Substitutions in a minibinder against Staphylococcaceae dihydrofolate reductase

The starting design is an 84-residue helical minibinder: MSEKEKLFKFLKEKVELTESEIEFLKAFLSDKILERFAEIIKKSKDLEKVKEIIKEKKSGGMKDPGSVFLLQSILRKLEKAEKQ

Its target is dihydrofolate reductase from Staphylococcaceae: MGEIVAYLAMSIDGYIATDNHGVQWLEEVVGEGDNGYSEFYKTIETVVMGNRTYKWFEDNMDAYPYTDKNSYVFTRNHNIKHDDHVTFVNDDIDEFIISLKRHSTGDIWIVGGGEIVTHFMKQNLIDKYIITISPHILGTGIPLIVPGTYHKQLKLIDTQVYNQFVQVIYAK

Computed backbone of the complex, before any changes:
Amino acid sequence: MGEIVAYLAMSIDGYIATDNHGVQWLEEVVGEGDNGYSEFYKTIETVVMGNRTYKWFEDNMDAYPYTDKNSYVFTRNHNIKHDDHVTFVNDDIDEFIISLKRHSTGDIWIVGGGEIVTHFMKQNLIDKYIITISPHILGTGIPLIVPGTYHKQLKLIDTQVYNQFVQVIYAK
Amino acid sequence: MSEKEKLFKFLKEKVELTESEIEFLKAFLSDKILERFAEIIKKSKDLEKVKEIIKEKKSGGMKDPGSVFLLQSILRKLEKAEKQ
């Protein structure tokens, strides 16, 4: 049975993106390689994303990038256009991802956006958090965790250093 | 071998791009841009021009850290190969 995985980069002060949802500050870190991303991607069977993230790919890339994976887009829009690479889901997304996990052998990557990641974290549906900590203080931005009244302890699975990044892997 | 196939062979052998990096470029860039790269490499091997075109395309921003990491790896390898 596959795991539901969040894969994110974050500043040391807890932001995964700037206020305008940008991640370009990650480009400032010098080094070699892809900080373990290709090895992570090999573990993924399925990608899921919100409609805003899908729209970004449509607007900014010439082709859909995850063609070798099963792909789902969560949307509230009932006027679903056709796309050969993705399946649009417009109903109960919690029940959908629970069912998807039950029938998957590889992992399920929640690509984003941040609203969908935050939702599944709040529902305790994320099995594994792969967080790449960047040597940045951003001061403001989109937080990894929206402040709230929940309290969870996680289990450390692994750590890795890539250039000036530190990656931590926590399981629920 | 098509001109794009010759481009990818050059990028793998001379720039040392991985298969993951090649697949990312295929998704990130149009066939038209890739044909333009093939022409640049065939005529002049001007890796600085290739880098400039990639940087112009990325100006709209990236949404996920993996794409940022792959793109930066590609740009660093192009810079290294340019200096040879």

All structures and binding effects here are computed predictions, and none is measured. Residues belong to the binder unless marked as the target's.

Helix 5 lies against the target, with P65 on target strand residues Y7, L8 and A9, and F69 among target L26, D34, N35, T132 and F165. S73 and R76 meet the target loop spanning V29 to G33. Just before this helix, loop residues M62 and K63 rest on target W56, while A27, F28 and S30, around the end of helix 2, meet the target loop spanning M61 to P65. Each mutant is made from the parent sequence, the best design so far.

1. The binder with M62→L and F69→L should bind the target far less avidly than the parent sequence. M62 normally rests on target W56, and F69 lies between target loops and strands. The mutant cannot be placed reliably, so its contacts are unknown and neither substitution can be singled out. Both are dropped.

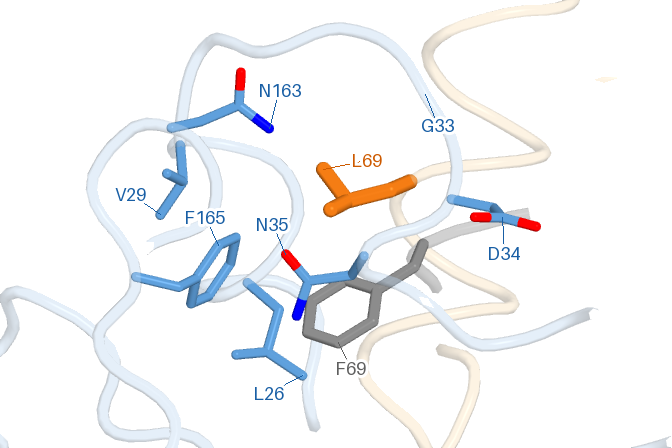
F69→L near target L26, D34, N35 and F165, with the old side chain gray, the new one orange and target residues blue. Here and below, any dashes link polar atoms that lie close in one sampled model; a bond that most other predictions lack is treated as absent in the text.

2. The predicted grip of the F69→M, S73→Y mutant is far looser than before. Helix 5 gives up its ring beside target F165 and gains a bulky one where serine meets target G33. Either could spoil the fit, but no dependable bound structure emerges to show how. The parent sequence stands.

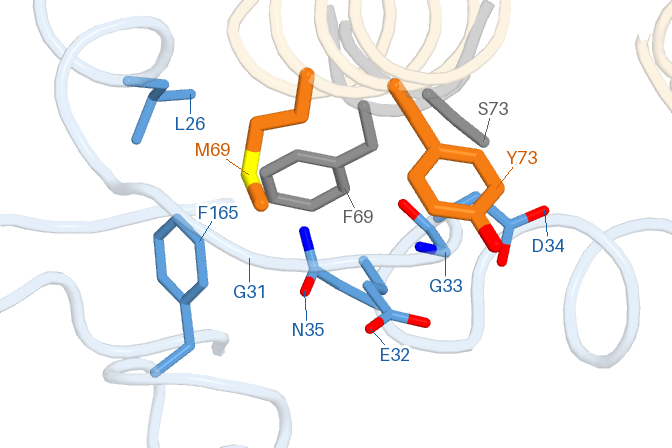
F69→M and S73→Y, overlaid on the earlier design's pose, near target G33, D34, N35 and F165.

3. I33→T and L70→I, when placed in the parent sequence, favorably shift predicted binding. In helix 3, I33 only grazes target D62, whereas threonine hydrogen-bonds to it. In helix 5, I70 keeps leucine's contacts with target D34 and Y37. Elsewhere, K63 reaches target F57 and D64 reaches target W109. A hydroxyl plausibly suits the target's aspartate better than a hydrocarbon does, though the substitutions are not tested separately. Both carry forward.

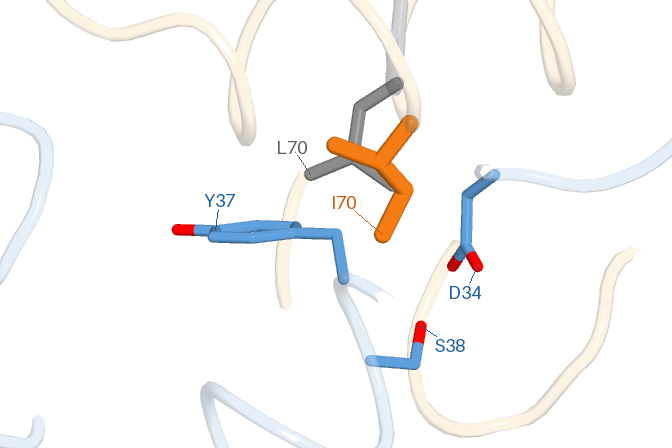
L70→I beside target D34, Y37 and S38.

4. The F69→M form of the binder is expected to grip the target far less tightly. Methionine still touches target D34, N35 and F165 but loses target L26 and T132. Since this substitution comes alone, hydrophobicity is apparently not enough here: a broad, rigid ring probably fills the site better than a flexible chain. F69 stays.

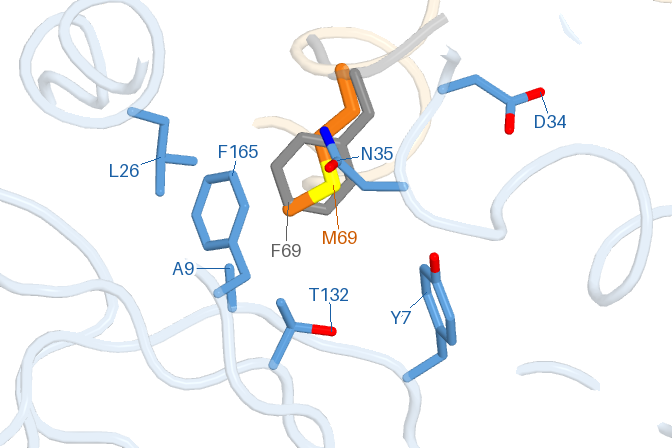
F69→M among target L26, D34, N35, T132 and F165.

5. With G61→P, the modelled binder holds the target about as firmly. The loop glycine skims target Q24, W56 and M61, while proline settles against target H21, G22 and W56. S59 gains a hydrogen bond to the backbone of target N60, and F69 loses target L26. The added contacts bring no clear benefit, so G61 remains.

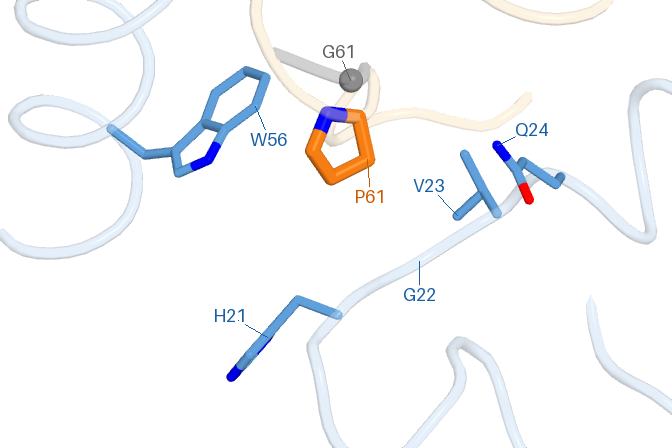
G61→P near target H21, G22, Q24 and W56.

6. The binder with E23→S and A27→G should bind more avidly than the parent sequence. Both sit in helix 2. E23 has no stable partner, and serine only brushes target D68. Glycine, like alanine in the current parent, lightly touches target A63, Y64, P65 and T67. Removing a negative charge near an aspartate might help, but the contacts do not explain the gain. Both substitutions are kept.

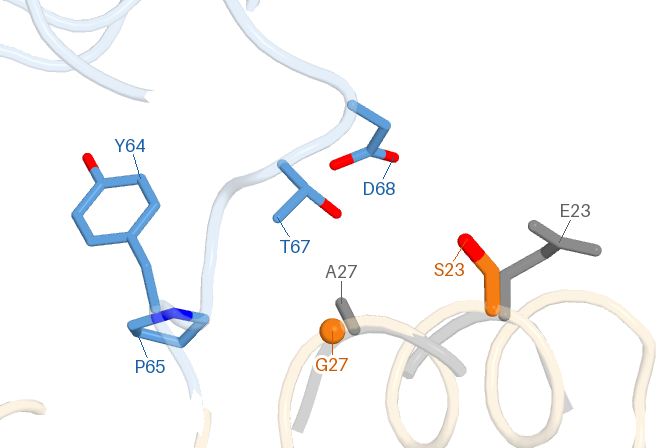
E23→S and A27→G near target Y64, P65, T67 and D68.

7. The K63→F mutant's computed grip is tighter than before. The loop lysine lies against target W56 and F57, and phenylalanine keeps these partners while adding target T53, G112 and G113. An uncharged ring likely suits this aromatic patch better than a chain ending in a charge. Nearby, M62 gains target I16, and K58 trades its salt bridge with target E27 for a hydrogen bond to target N60. F63 joins the parent sequence.

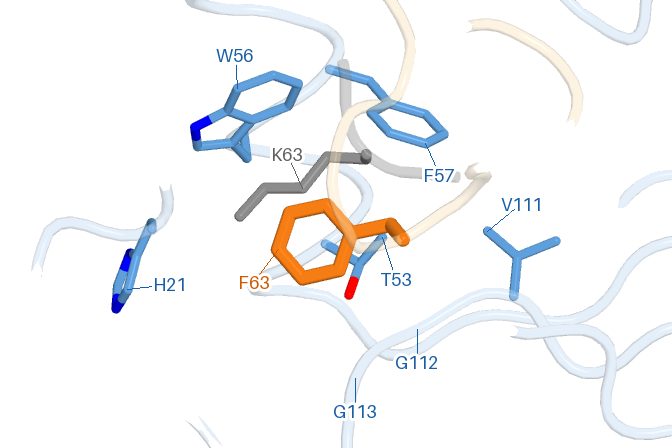
K63→F among target T53, W56, F57, G112 and G113.

8. Placed in the parent sequence, S30→K and M62→I unfavorably shift predicted binding. Lysine retains the backbone hydrogen bond to target D62 but loses serine's side-chain bond, and forms no salt bridge in return. M62 now lies on target I16, A17, H21 and I142, whereas branched isoleucine gives up target I16 and I142 and picks up target V23. Either loop change could account for the decline, and neither is kept.

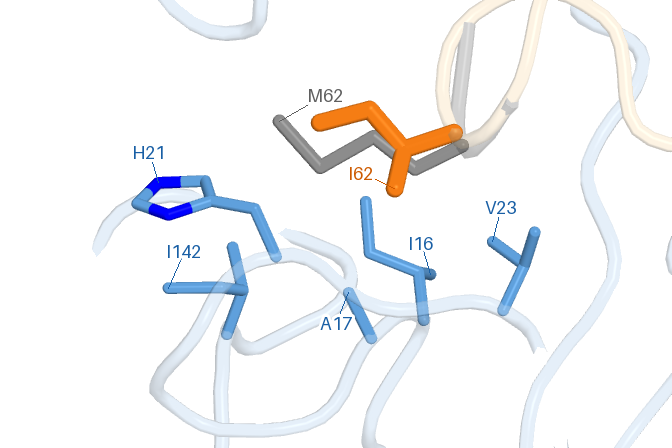
M62→I near target I16, A17, H21, V23 and I142.

9. The L29→K, S30→H form is predicted to grip the target far less tightly. K29 makes closer contact with target A63 than leucine does, but H30 loses serine's backbone and side-chain hydrogen bonds to target D62. The bonds from T33 to target D62 and from K58 to target N60 also disappear, as does F28's contact with target M61. This edge of the interface seems to loosen as a unit. The pair is discarded.

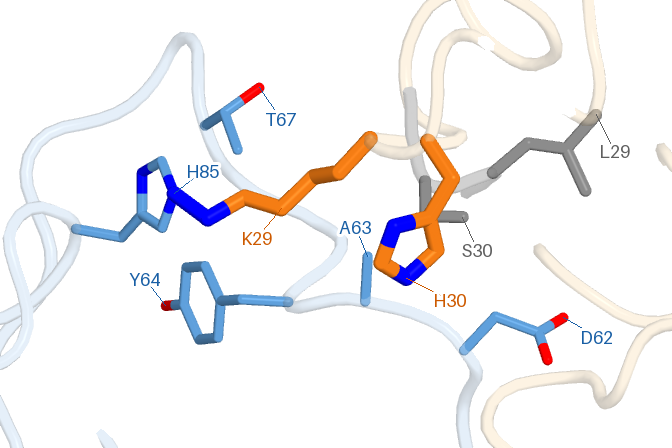
L29→K and S30→H beside target D62, A63 and Y64.

10. With G66→L and F69→Q, the binder is expected to hold the target far less firmly. In helix 5, leucine adds bulk where glycine skims target Y7 and Y37, and glutamine puts a polar amide in place of the ring against target T132 and F165. No trustworthy placement is found, so new contacts cannot be read. Losing the ring may be enough, as in mutant 4. The parent sequence is unchanged.

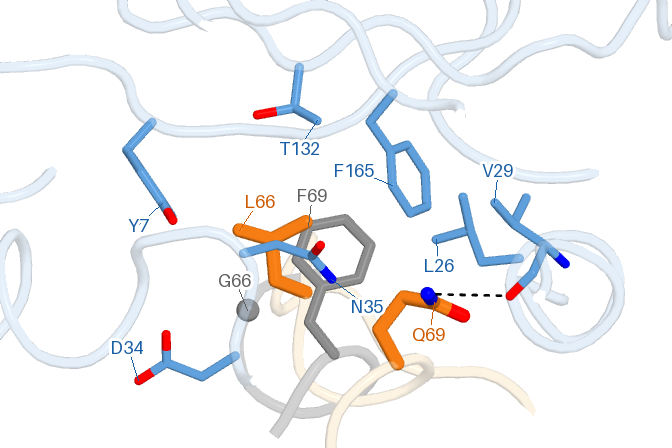
G66→L and F69→Q near target Y7, D34, N35, T132 and F165.

11. The binder with S73→L and R76→Q should bind far less avidly than the parent sequence. Leucine extends this helix 5 contact from target G33 to target D34. Glutamine, shorter than arginine and uncharged, still bonds to the backbone of target G31 but no longer to that of target V29. K58 also swings from target N60 back to target E27, and M62 leaves target I16. Crowding or lost reach may be responsible. Both substitutions are dropped.

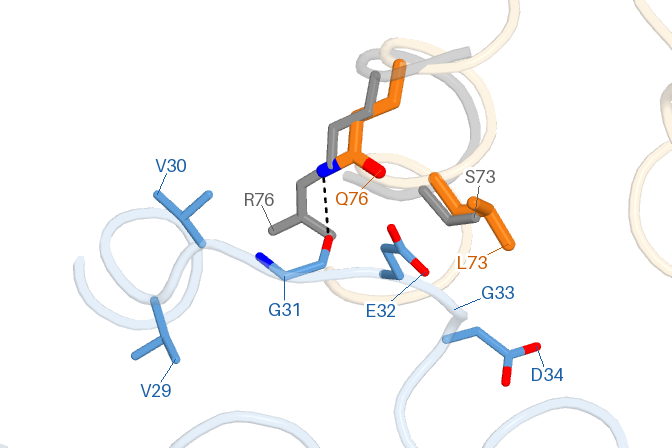
S73→L and R76→Q along the target stretch from V29 to D34.

12. The modelled grip of the S20→A, P65→L mutant is far looser than before. Position 20, in helix 2, only grazes target S38 with either side chain. At the start of helix 5, leucine keeps proline's contacts with target L8 and A9 but exchanges target Y7 for target V23 and L26. K58 and M62 shift as in mutant 11. Compact proline probably seats the helix better, although its role is not isolated. Neither substitution is retained.

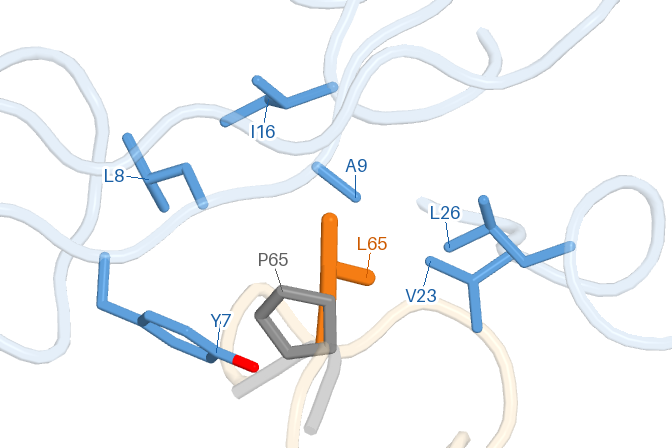
P65→L near target Y7, L8, A9, V23 and L26.

13. F24→I and Q72→Y, introduced into the parent sequence, shift computed binding unfavorably. Their own partners are unchanged: position 24 in helix 2 brushes target Y37, and position 72 in helix 5 rests on target E27. The cost may be indirect, since S73 leaves target G33 and hydrogen bonds are lost from R76 to target V29 and from K58 to target N60. The parent sequence stands.

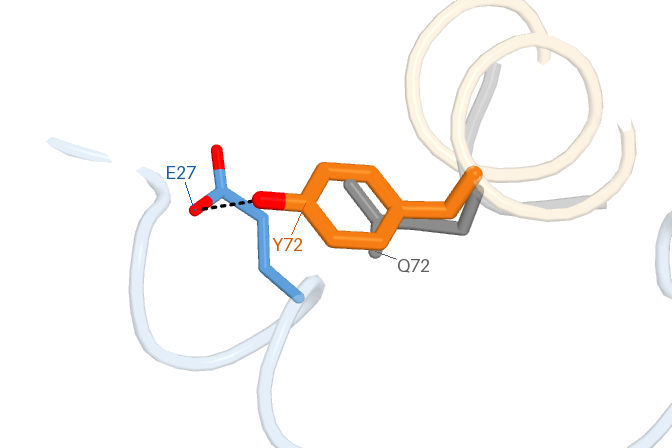
Q72→Y beside target E27.

14. The G27→P, S73→L form is expected to grip the target far less tightly. Where glycine makes only glancing contact, proline forms a backbone hydrogen bond with target A63 and leans on target P65. L73 again spans target G33 and D34, while K58 loses target N60 and M62 loses target I16. The resemblance to mutant 11 casts suspicion on leucine, without clearing proline. Both are set aside.

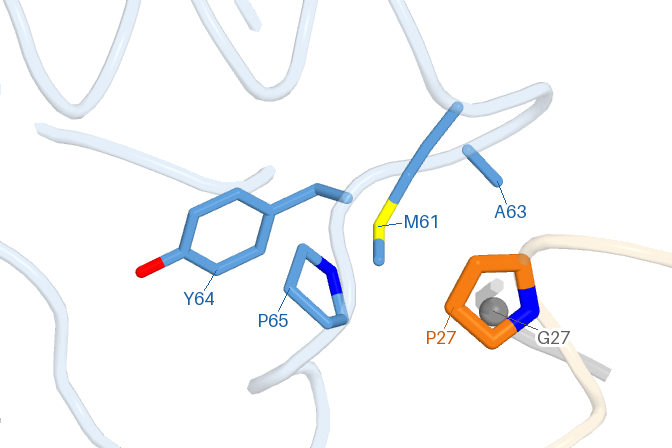
G27→P near target M61, A63, Y64 and P65, with the old binder overlaid on the new pose.

15. With M62→F, the binder is predicted to hold the target about as firmly. The ring keeps methionine's contacts with target I16, A17 and H21 and swaps target I142 for target G113, which neighboring F63 gives up. Packing in this loop appears merely to be redistributed, and M62 stays.

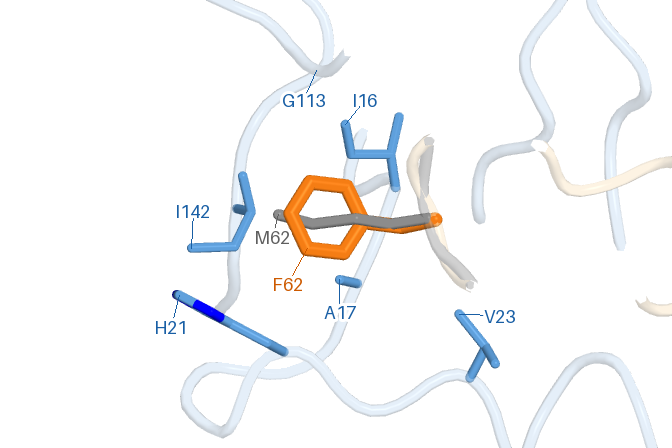
M62→F among target I16, A17, H21, G113 and I142.

The best design is mutant 7, which carries E23→S, A27→G, I33→T, K63→F and L70→I. Its interface is confidently modelled, and it is predicted to bind far better than the starting design.

Its sequence is: MSEKEKLFKFLKEKVELTESEISFLKGFLSDKTLERFAEIIKKSKDLEKVKEIIKEKKSGGMFDPGSVFILQSILRKLEKAEKQ

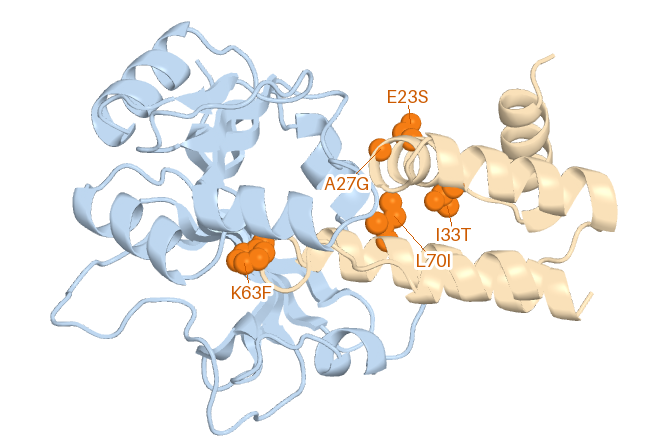
The final complex, with the target pale blue, the binder pale orange and side chains that differ from the start as orange spheres.

Against this target, the predictions most clearly favor aromatic rings at positions 63 and 69, each supported by a single substitution. F63 lies against target W56 and F57, and F69 against target D34, N35, T132 and F165. Position 62 accepts methionine or phenylalanine near target I16, A17 and H21.

Paired substitutions give less certain guidance. They favor small hydroxyl side chains at 30 and 33 to hydrogen-bond with target D62, proline at 65 against the target strand, a small residue at 73 beside target G33, and arginine at 76 to reach the backbone of target V29 and G31. S23, G27 and I70 belong to favorable pairs, but their individual contributions are unknown.

The predictions argue against replacing F69 with a nonaromatic chain and, more tentatively, against enlarging positions 30, 65 or 73. A new local contact is a poor guide by itself, because several mutants gain one while losing others across the interface and are predicted to bind less well.